The surface covered by this nanobody was mostly β-sheet, with exposed hydrophobic side chains among charged ones and loops along the edge. It belongs to the target, S-adenosyl-L-methionine-dependent tRNA 4-demethylwyosine synthase from Euryarchaeota, possibly represented here by a single domain. All structures and outcomes below are model predictions, untested by experiment.

Target sequence: MDSYPDNLYITLPAPTKEIYEHICNPQIKDGWSKLNESLELIQKIKTKRRILRLTLVKDFNMKGVEEYSKLIEKTNPDYIEAKAYMFVGYSRKRLEVENMPMFDDVLEFCKELEEKTGYKSIDFAKDSRVILLSRN

Starting nanobody: QVQLQESGGGLVQPGGSLRLSCAASGLSDGPYLLSWYRQAPGKERELVATTSLRVPYPQYADSVKGRFTISRDNAKNTVSLQMNSLKPEDTAVYYCNLLRLDDDEDYDYWGQGTQVTVSS

The two are predicted to dock like this:
């Protein structure tokens, strides 16, 4: 497909393959490799805005900011949406309600991200536990 | 229900100025990107300027840098586009756009547009 909507989104659930496999327990072979291919391709796809979504899970992927920064540099999104994981499934045995970050947890993570990447927090929603960051 | 209403379009001579306004209602907690787009006859719609609701961090298309300023009105949920040094190529329908970046849903809201014509 050689066209996309005005806004192109890609979700990055982890900073490393190891963390990705712990969180996602993937049923799809090569999931991490395919994700990285998508991150490399995002700049080649015609769109007006590119948004990288980080789904944050306390005690799992809210670490490795250096590795996040390398992936963000490769992806070079216009915006980053950093959002707390929301526990919505009854059958998920690997994650608990305690793994949902509070807004302050998201805020602290985003401060580290700003320092390592130069992106700037420009908006947020406390109830949804989300922070929006913009490229300089 | 998010609703967007533009105003301020019109006819102006080259070198002149116009100020567009977009009143937004029905907003939730956000986060939001607030933008102006424009579309000239026979051309693709283009992004002109973007800012955010809480921290003014404007971004501009190269074609309008230094001439246009996007800003928010502190008194209301109003986004404005000050257009100075207008040129005939700025002639277009200008649209207010609001993008909500929340959860897994992306909500994209548009006004009906306001015509700007730059002509002698």
């Amino acid at each position: 497909m050689d066209s996309y909507p005005d806004n192109l989104y890609i979700t990055l659930p982890a900073p490393t393959k190891e963390i990705y496999e712990h969180i996602c327990n993937p049923q799809i072979k090569d999931g991490w490799s395919k994700l990285n291919e998508s991150l490399e391709l995002i700049q080649k796809i015609k769109t007006k805005r590119r948004i990288l979504r980080l789904t944050l899970v306390k005690d799992f992927n809210m670490k490795g900011v250096e590795e996040y920064s390398k992936l963000i540099e490769k992806t070079n999104p216009d915006y980053i949406e950093a959002k707390a994981y929301m526990f919505v499934g009854y059958s998920r045995k690997r994650l608990e309600v305690e793994n949902m970050p509070m807004f302050d947890d998201v805020l602290e993570f985003c401060k580290e991200l700003e320092e390592k990447t130069g992106y700037k927090s420009i908006d947020f929603a406390k109830d949804s536990r989300v922070i929006l960051l913009s490229r300089n | 229900q998010v609703q967007l209403q533009e105003s301020g379009g019109g006819l102006v001579q080259p070198g002149g100025s116009l100020r567009l306004s977009c009143a937004a209602s029905g907003l939730s907690d956000g986060p939001y990107l607030l933008s102006w787009y424009r579309q000239a006859p026979g051309k693709e719609r283009e992004l002109v300027a973007t800012t955010s609701l809480r921290v003014p961090y404007p971004q501009y298309a190269d074609s309008v840098k230094g001439r246009f300023t996007i800003s928010r009105d502190n008194a209301k949920n109003t986004v404005s586009l000050q257009m100075n040094s207008l040129k005939p190529e700025d002639t277009a329908v200008y649209y207010c756009n609001l993008l909500r970046l929340d959860d897994d849903e992306d909500y994209d809201y548009w006004g009906q547009g306001t015509q700007v014509t730059v002509s002698s």

Numbering is sequential along each chain rather than by an antibody scheme. Every swap was made in the nanobody, on the best design so far, called the template.

The first design, Y57E in CDR2 with D104F in CDR3, was predicted to bind about as tightly as the start, which remained the template. Glu57 formed a salt bridge with target Lys120 but gave up the tyrosine's contacts with Ser134 and Asn136, perhaps an even trade. Phe104 only grazed target Arg53, where the aspartate had held no steady contact.

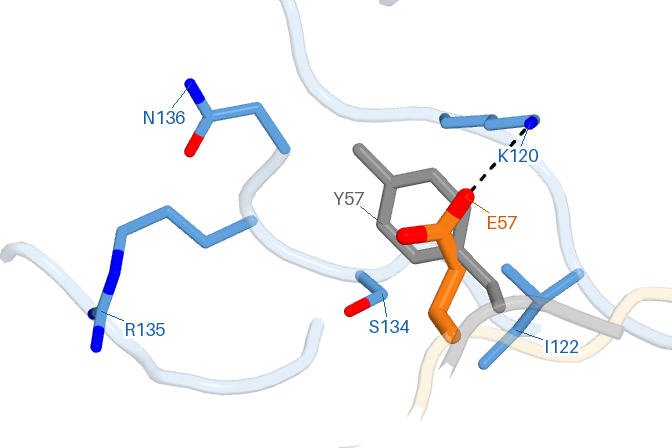
Y57E near target Lys120, Ile122, Ser134 and Asn136, with the old side chain gray, the new one orange and target residues blue. These views use one predicted model apiece and draw its polar contacts as dashes; the text follows the consensus of the predictions, so the two can differ.

P31V/L101V, in CDR1 and CDR3, gave tighter predicted binding and became the template. Val31 rested where the proline had, against target Asp123, Phe124, Val130 and Leu132. Val101 kept the leucine's packing on target Tyr9 and Leu132, added Ile51, and made backbone hydrogen bonds to Tyr9 and Arg53. A shorter side chain may have let CDR3 settle closer, though the swaps were not separated.

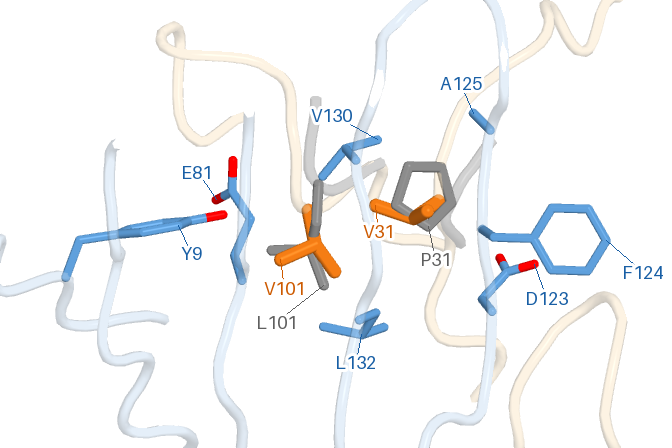
P31V/L101V with target Tyr9, Phe124, Val130 and Leu132.

With Y32F/L33F in CDR1, predicted binding was far weaker, and the pair was dropped. In the template, the Tyr32 backbone bonded to target Asp123, and Leu33 lay against target Tyr79 and Leu132. The model could not place the new design reliably, so the cause remained uncertain.

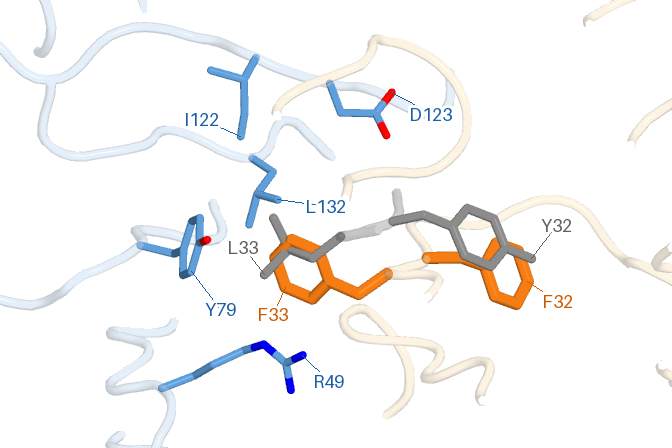
Y32F/L33F near target Tyr79, Asp123 and Leu132.

L99F/D106F in CDR3 left predicted binding essentially unchanged, and the template stood. Phe99 extended the leucine's packing on target Asn7 and Arg49 to Tyr9 and Ile51, while Phe106 leaned on Tyr9 as the aspartate had. Binder Ser35 lost its hydrogen bond to target Arg49, possibly offsetting the extra packing.

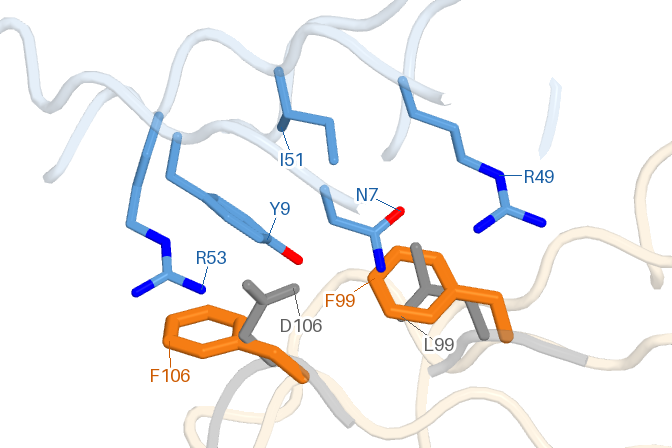
L99F/D106F beside target Asn7, Tyr9, Arg49 and Ile51.

The design with V55L in CDR2 and D103G in CDR3 was predicted to bind more tightly and took over as template. Leu55 preserved the valine's packing and backbone pairing with target Ile122, and its longer side chain also reached Ser121 and Phe124. Asp103 had only brushed target Arg53, whereas the flexible glycine hydrogen-bonded to it through the backbone. Either gain could have outweighed the loss of binder Val101's bond to target Tyr9.

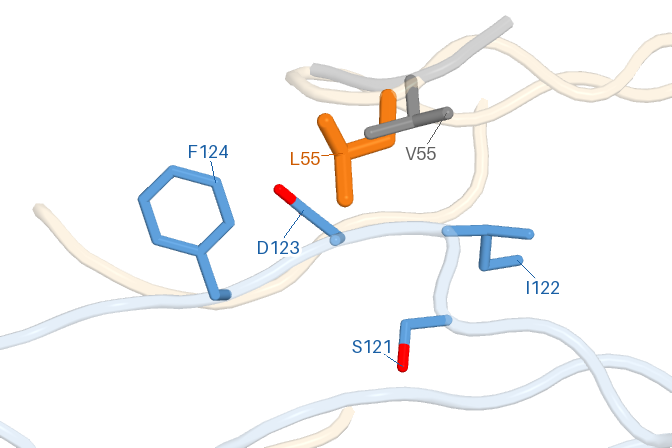
V55L against target Ser121, Ile122 and Phe124.

L33T/D102E, in CDR1 and CDR3, was predicted to bind far more weakly and was discarded. The smaller, more polar Thr33 retained target Tyr79 but lost Leu132. Asp102 had packed on target Val130 and bonded to Lys83 through its backbone; glutamate did neither, merely skimming Tyr9 and Glu81. Keeping the charge did not keep the fit.

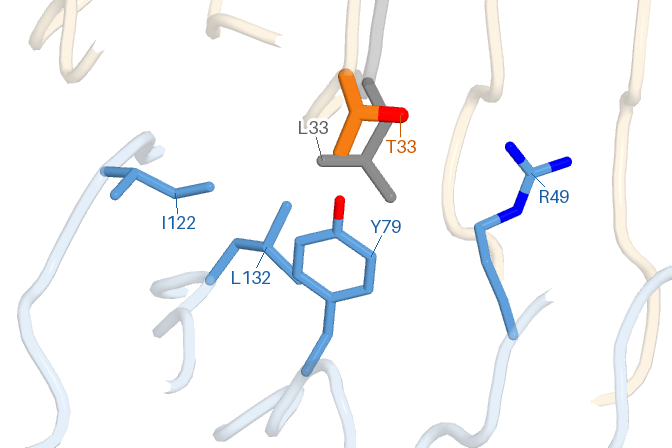
L33T near target Tyr79 and Leu132.

Predicted binding also fell sharply with D102T/D106M in CDR3, so the template stayed. Thr102 lost the aspartate's hold on target Lys83 and Val130. Met106 packed on target Tyr9 and Ile51, where Asp106 had made only slight contact with Tyr9, but binder Val101 came away from Ile51 and Leu132. The methionine may have competed for that patch.

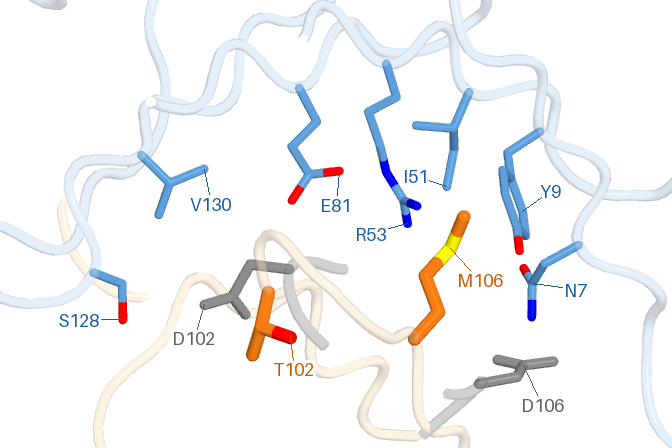
D102T/D106M with target Tyr9, Ile51, Glu81 and Val130.

L53A in CDR2, paired with D102T, weakened predicted binding and was not kept. Ala53 gained a backbone hydrogen bond to target Asp123, which the leucine had scarcely met, while binder Tyr32 lost its own. Thr102 made only glancing contact with target Lys83, Ser128 and Val130, again a poor stand-in for aspartate.

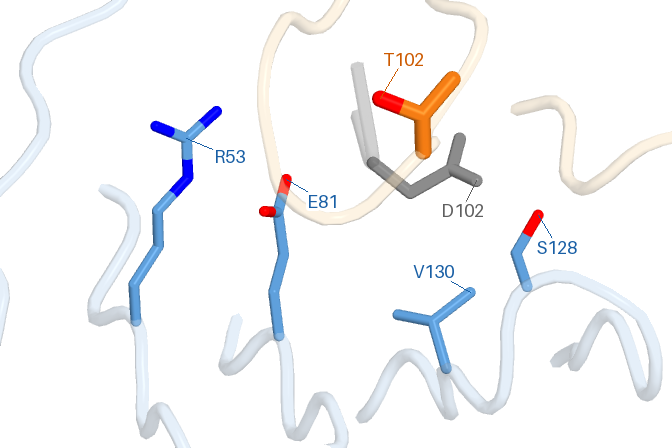
D102T near target Glu81, Ser128 and Val130.

V31I/R100N, in CDR1 and CDR3, was predicted to bind more weakly, leaving the template in place. Ile31 touched the same target residues as valine, and Asn100 gave up only a marginal contact with target Tyr9. These contacts offered no clear explanation, although binder Asp102 now lay close to the like-charged target Glu81.

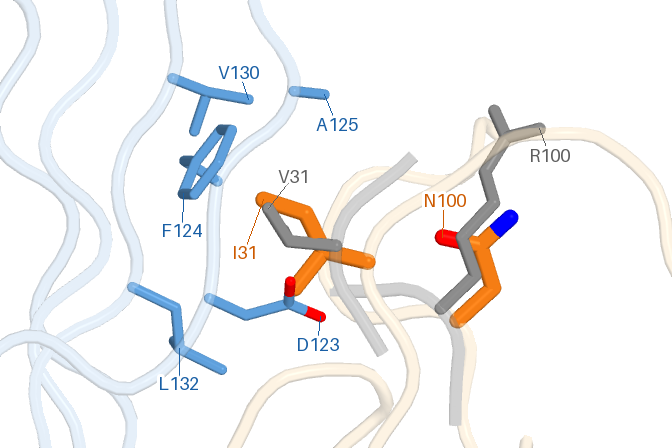
V31I/R100N with target Asp123, Phe124, Val130 and Leu132.

For S35F/D106Y, in CDR1 and CDR3, the prediction was weaker binding, and neither swap was retained. Phe35 packed on target Arg49, which the serine had only grazed in this template, and Tyr106 exchanged a faint contact with target Tyr9 for one with Asn7. Binder Leu55 lost its backbone pairing with target Ile122, suggesting that the added bulk shifted the nanobody.

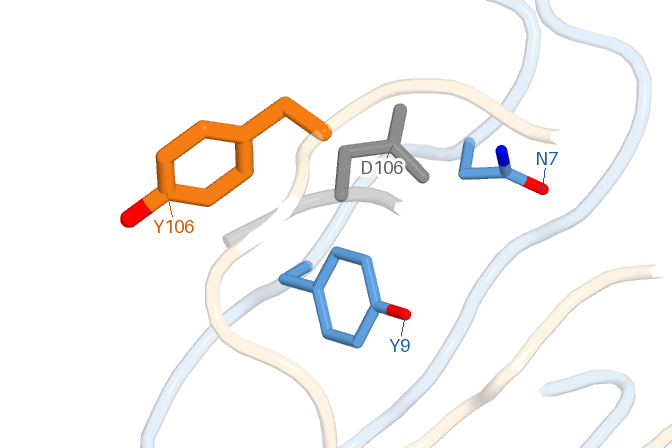
D106Y beside target Asn7 and Tyr9.

R54Y/G103E, in CDR2 and CDR3, made no appreciable difference to predicted binding, and the template was kept. Tyr54 lost the arginine's salt bridge to target Asp123 and its contacts with Phe124, retaining the backbone bond to Asp123. New backbone bonds to that residue from binder Leu53 and Leu55 may have compensated. Glu103 bonded to target Arg53 just as glycine had, so that bond did not require glycine.

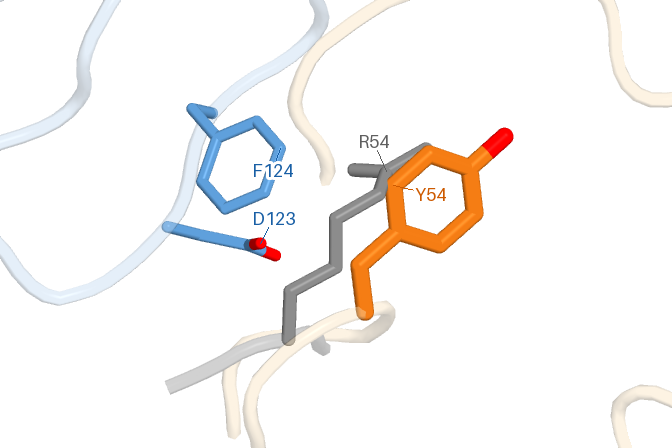
R54Y next to target Asp123 and Phe124.

D29Y/L55F, in CDR1 and CDR2, was predicted to bind much more weakly and was set aside. Tyr29 removed a like-charge pairing with target Asp127 and added packing and hydrogen bonds along Ala125 to Asp127. Phe55, however, lost the leucine's contact with target Ser121 and its backbone pairing with Ile122, and binder Tyr32 let go of target Asp123. Disruption along this strand probably outweighed the gains.

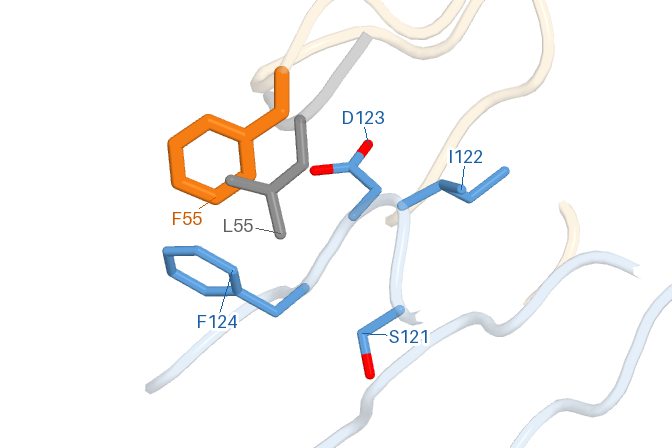
L55F against target Ser121, Ile122 and Phe124.

With E105P/D106G in CDR3, the nanobody was predicted to bind more tightly, and this became the template. Position 105 had no steady target contact before or after, and Gly106 just brushed target Tyr9, like the aspartate. The benefit was presumably indirect, since proline restricts a backbone and glycine permits unusual turns. Consistent with a reshaped loop, binder Val101 regained its backbone bond to target Tyr9.

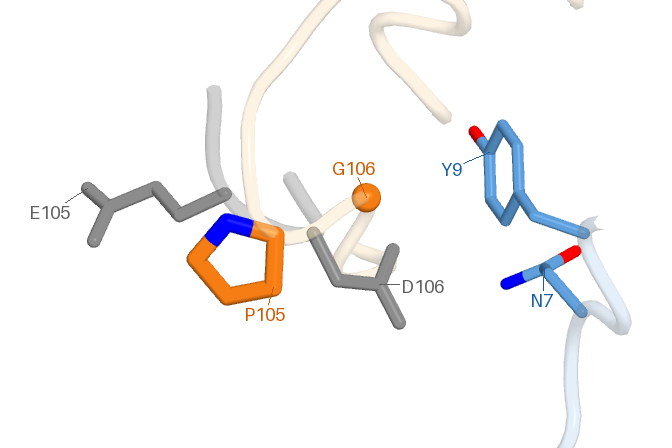
E105P/D106G near target Asn7 and Tyr9.

Combining V31I in CDR1 with D102T in CDR3 gave weaker predicted binding, so the template held. Ile31 added target Ile131 to the valine's contacts, but binder Tyr32 and Ser52 lost hydrogen bonds to target Asp123 and Ile122. Thr102 kept target Val130 while surrendering Glu81 and the aspartate's backbone bond and salt bridge to Lys83. A neutral side chain could not replace that ion pair.

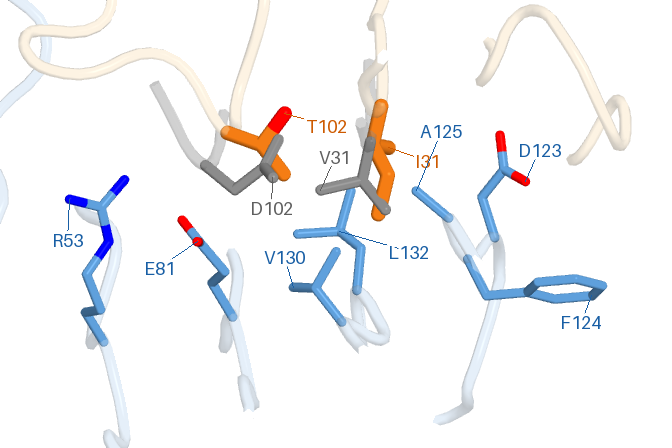
V31I/D102T with target Glu81, Phe124, Val130 and Leu132.

L33F/L55F, in CDR1 and CDR2, was predicted to bind more weakly and was not carried forward. Phe33 kept the leucine's packing on target Tyr79 and Leu132 and added Arg49. Phe55 lay on target Asp123 and Phe124 but lost Ser121 and Ile122, backbone pairing included. As before, the ring seemed too bulky to let the backbones meet.

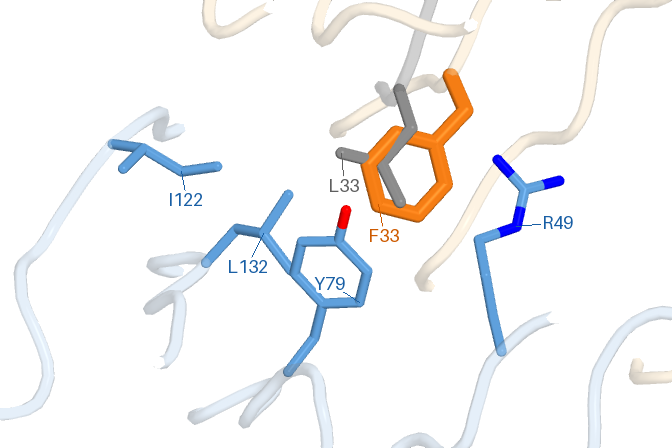
L33F near target Arg49, Tyr79 and Leu132.

V101F/G106M in CDR3 brought a large drop in predicted binding and was rejected. Phe101 kept the valine's contacts with target Ile51, Arg53 and Leu132 and reached Glu81, but lost the backbone bond to Tyr9. Met106 packed on target Tyr9 and Ile51, far more than glycine had. Together they may have crowded the loop off its seat.

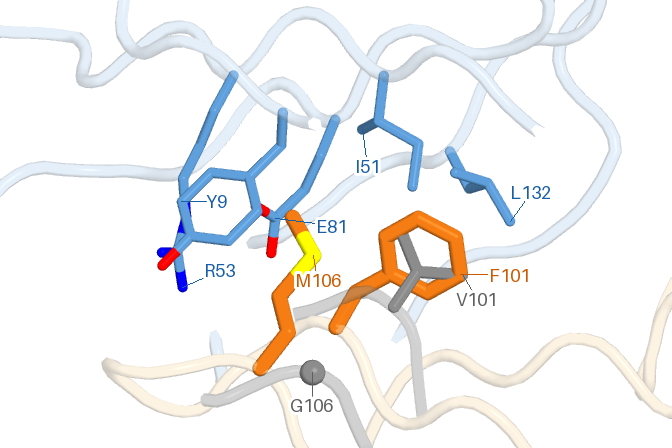
V101F/G106M with target Tyr9, Ile51, Glu81 and Leu132.

The best design overall carried P31V/V55L/L101V/D103G/E105P/D106G. It was predicted to bind far more tightly than the start, with a confidently modelled interface.

Final nanobody: QVQLQESGGGLVQPGGSLRLSCAASGLSDGVYLLSWYRQAPGKERELVATTSLRLPYPQYADSVKGRFTISRDNAKNTVSLQMNSLKPEDTAVYYCNLLRVDGDPGYDYWGQGTQVTVSS

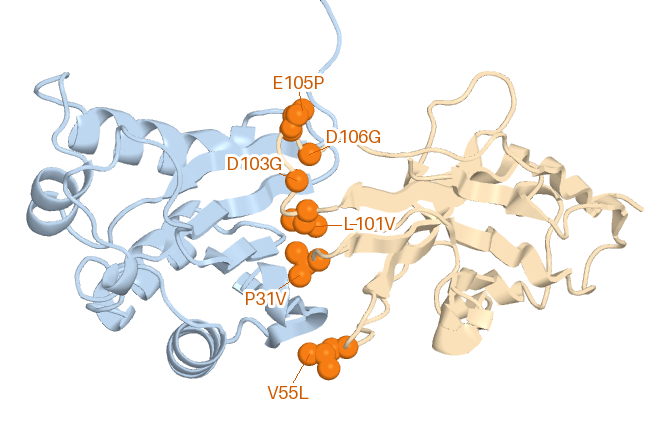
The final complex, with the target pale blue, the nanobody pale orange and side chains that differ from the start as orange spheres.

Because swaps came in pairs, preferences at single positions remain inferences. The predictions favored modest aliphatic side chains on the target's sheet: binder Val31 on Phe124, Val130 and Leu132, Leu33 on Tyr79 and Leu132, Leu55 on Ser121, Ile122 and Phe124, and Val101 on Ile51 and Leu132. Around these, they favored backbone hydrogen bonds from CDR1 and CDR2 to target Ile122 and Asp123, and from CDR3 to target Tyr9 and Arg53. Binder Asp102 suited target Lys83, and proline with glycine suited binder positions 105 and 106, while positions 54, 57 and 99 appeared more tolerant.

The predictions argued against phenylalanine at binder positions 33, 55 and 101, threonine at 33, isoleucine at 31, threonine or glutamate at 102, and methionine at 106. On this surface, they favored side chains that filled their sites while leaving the backbone free to hydrogen-bond to the target.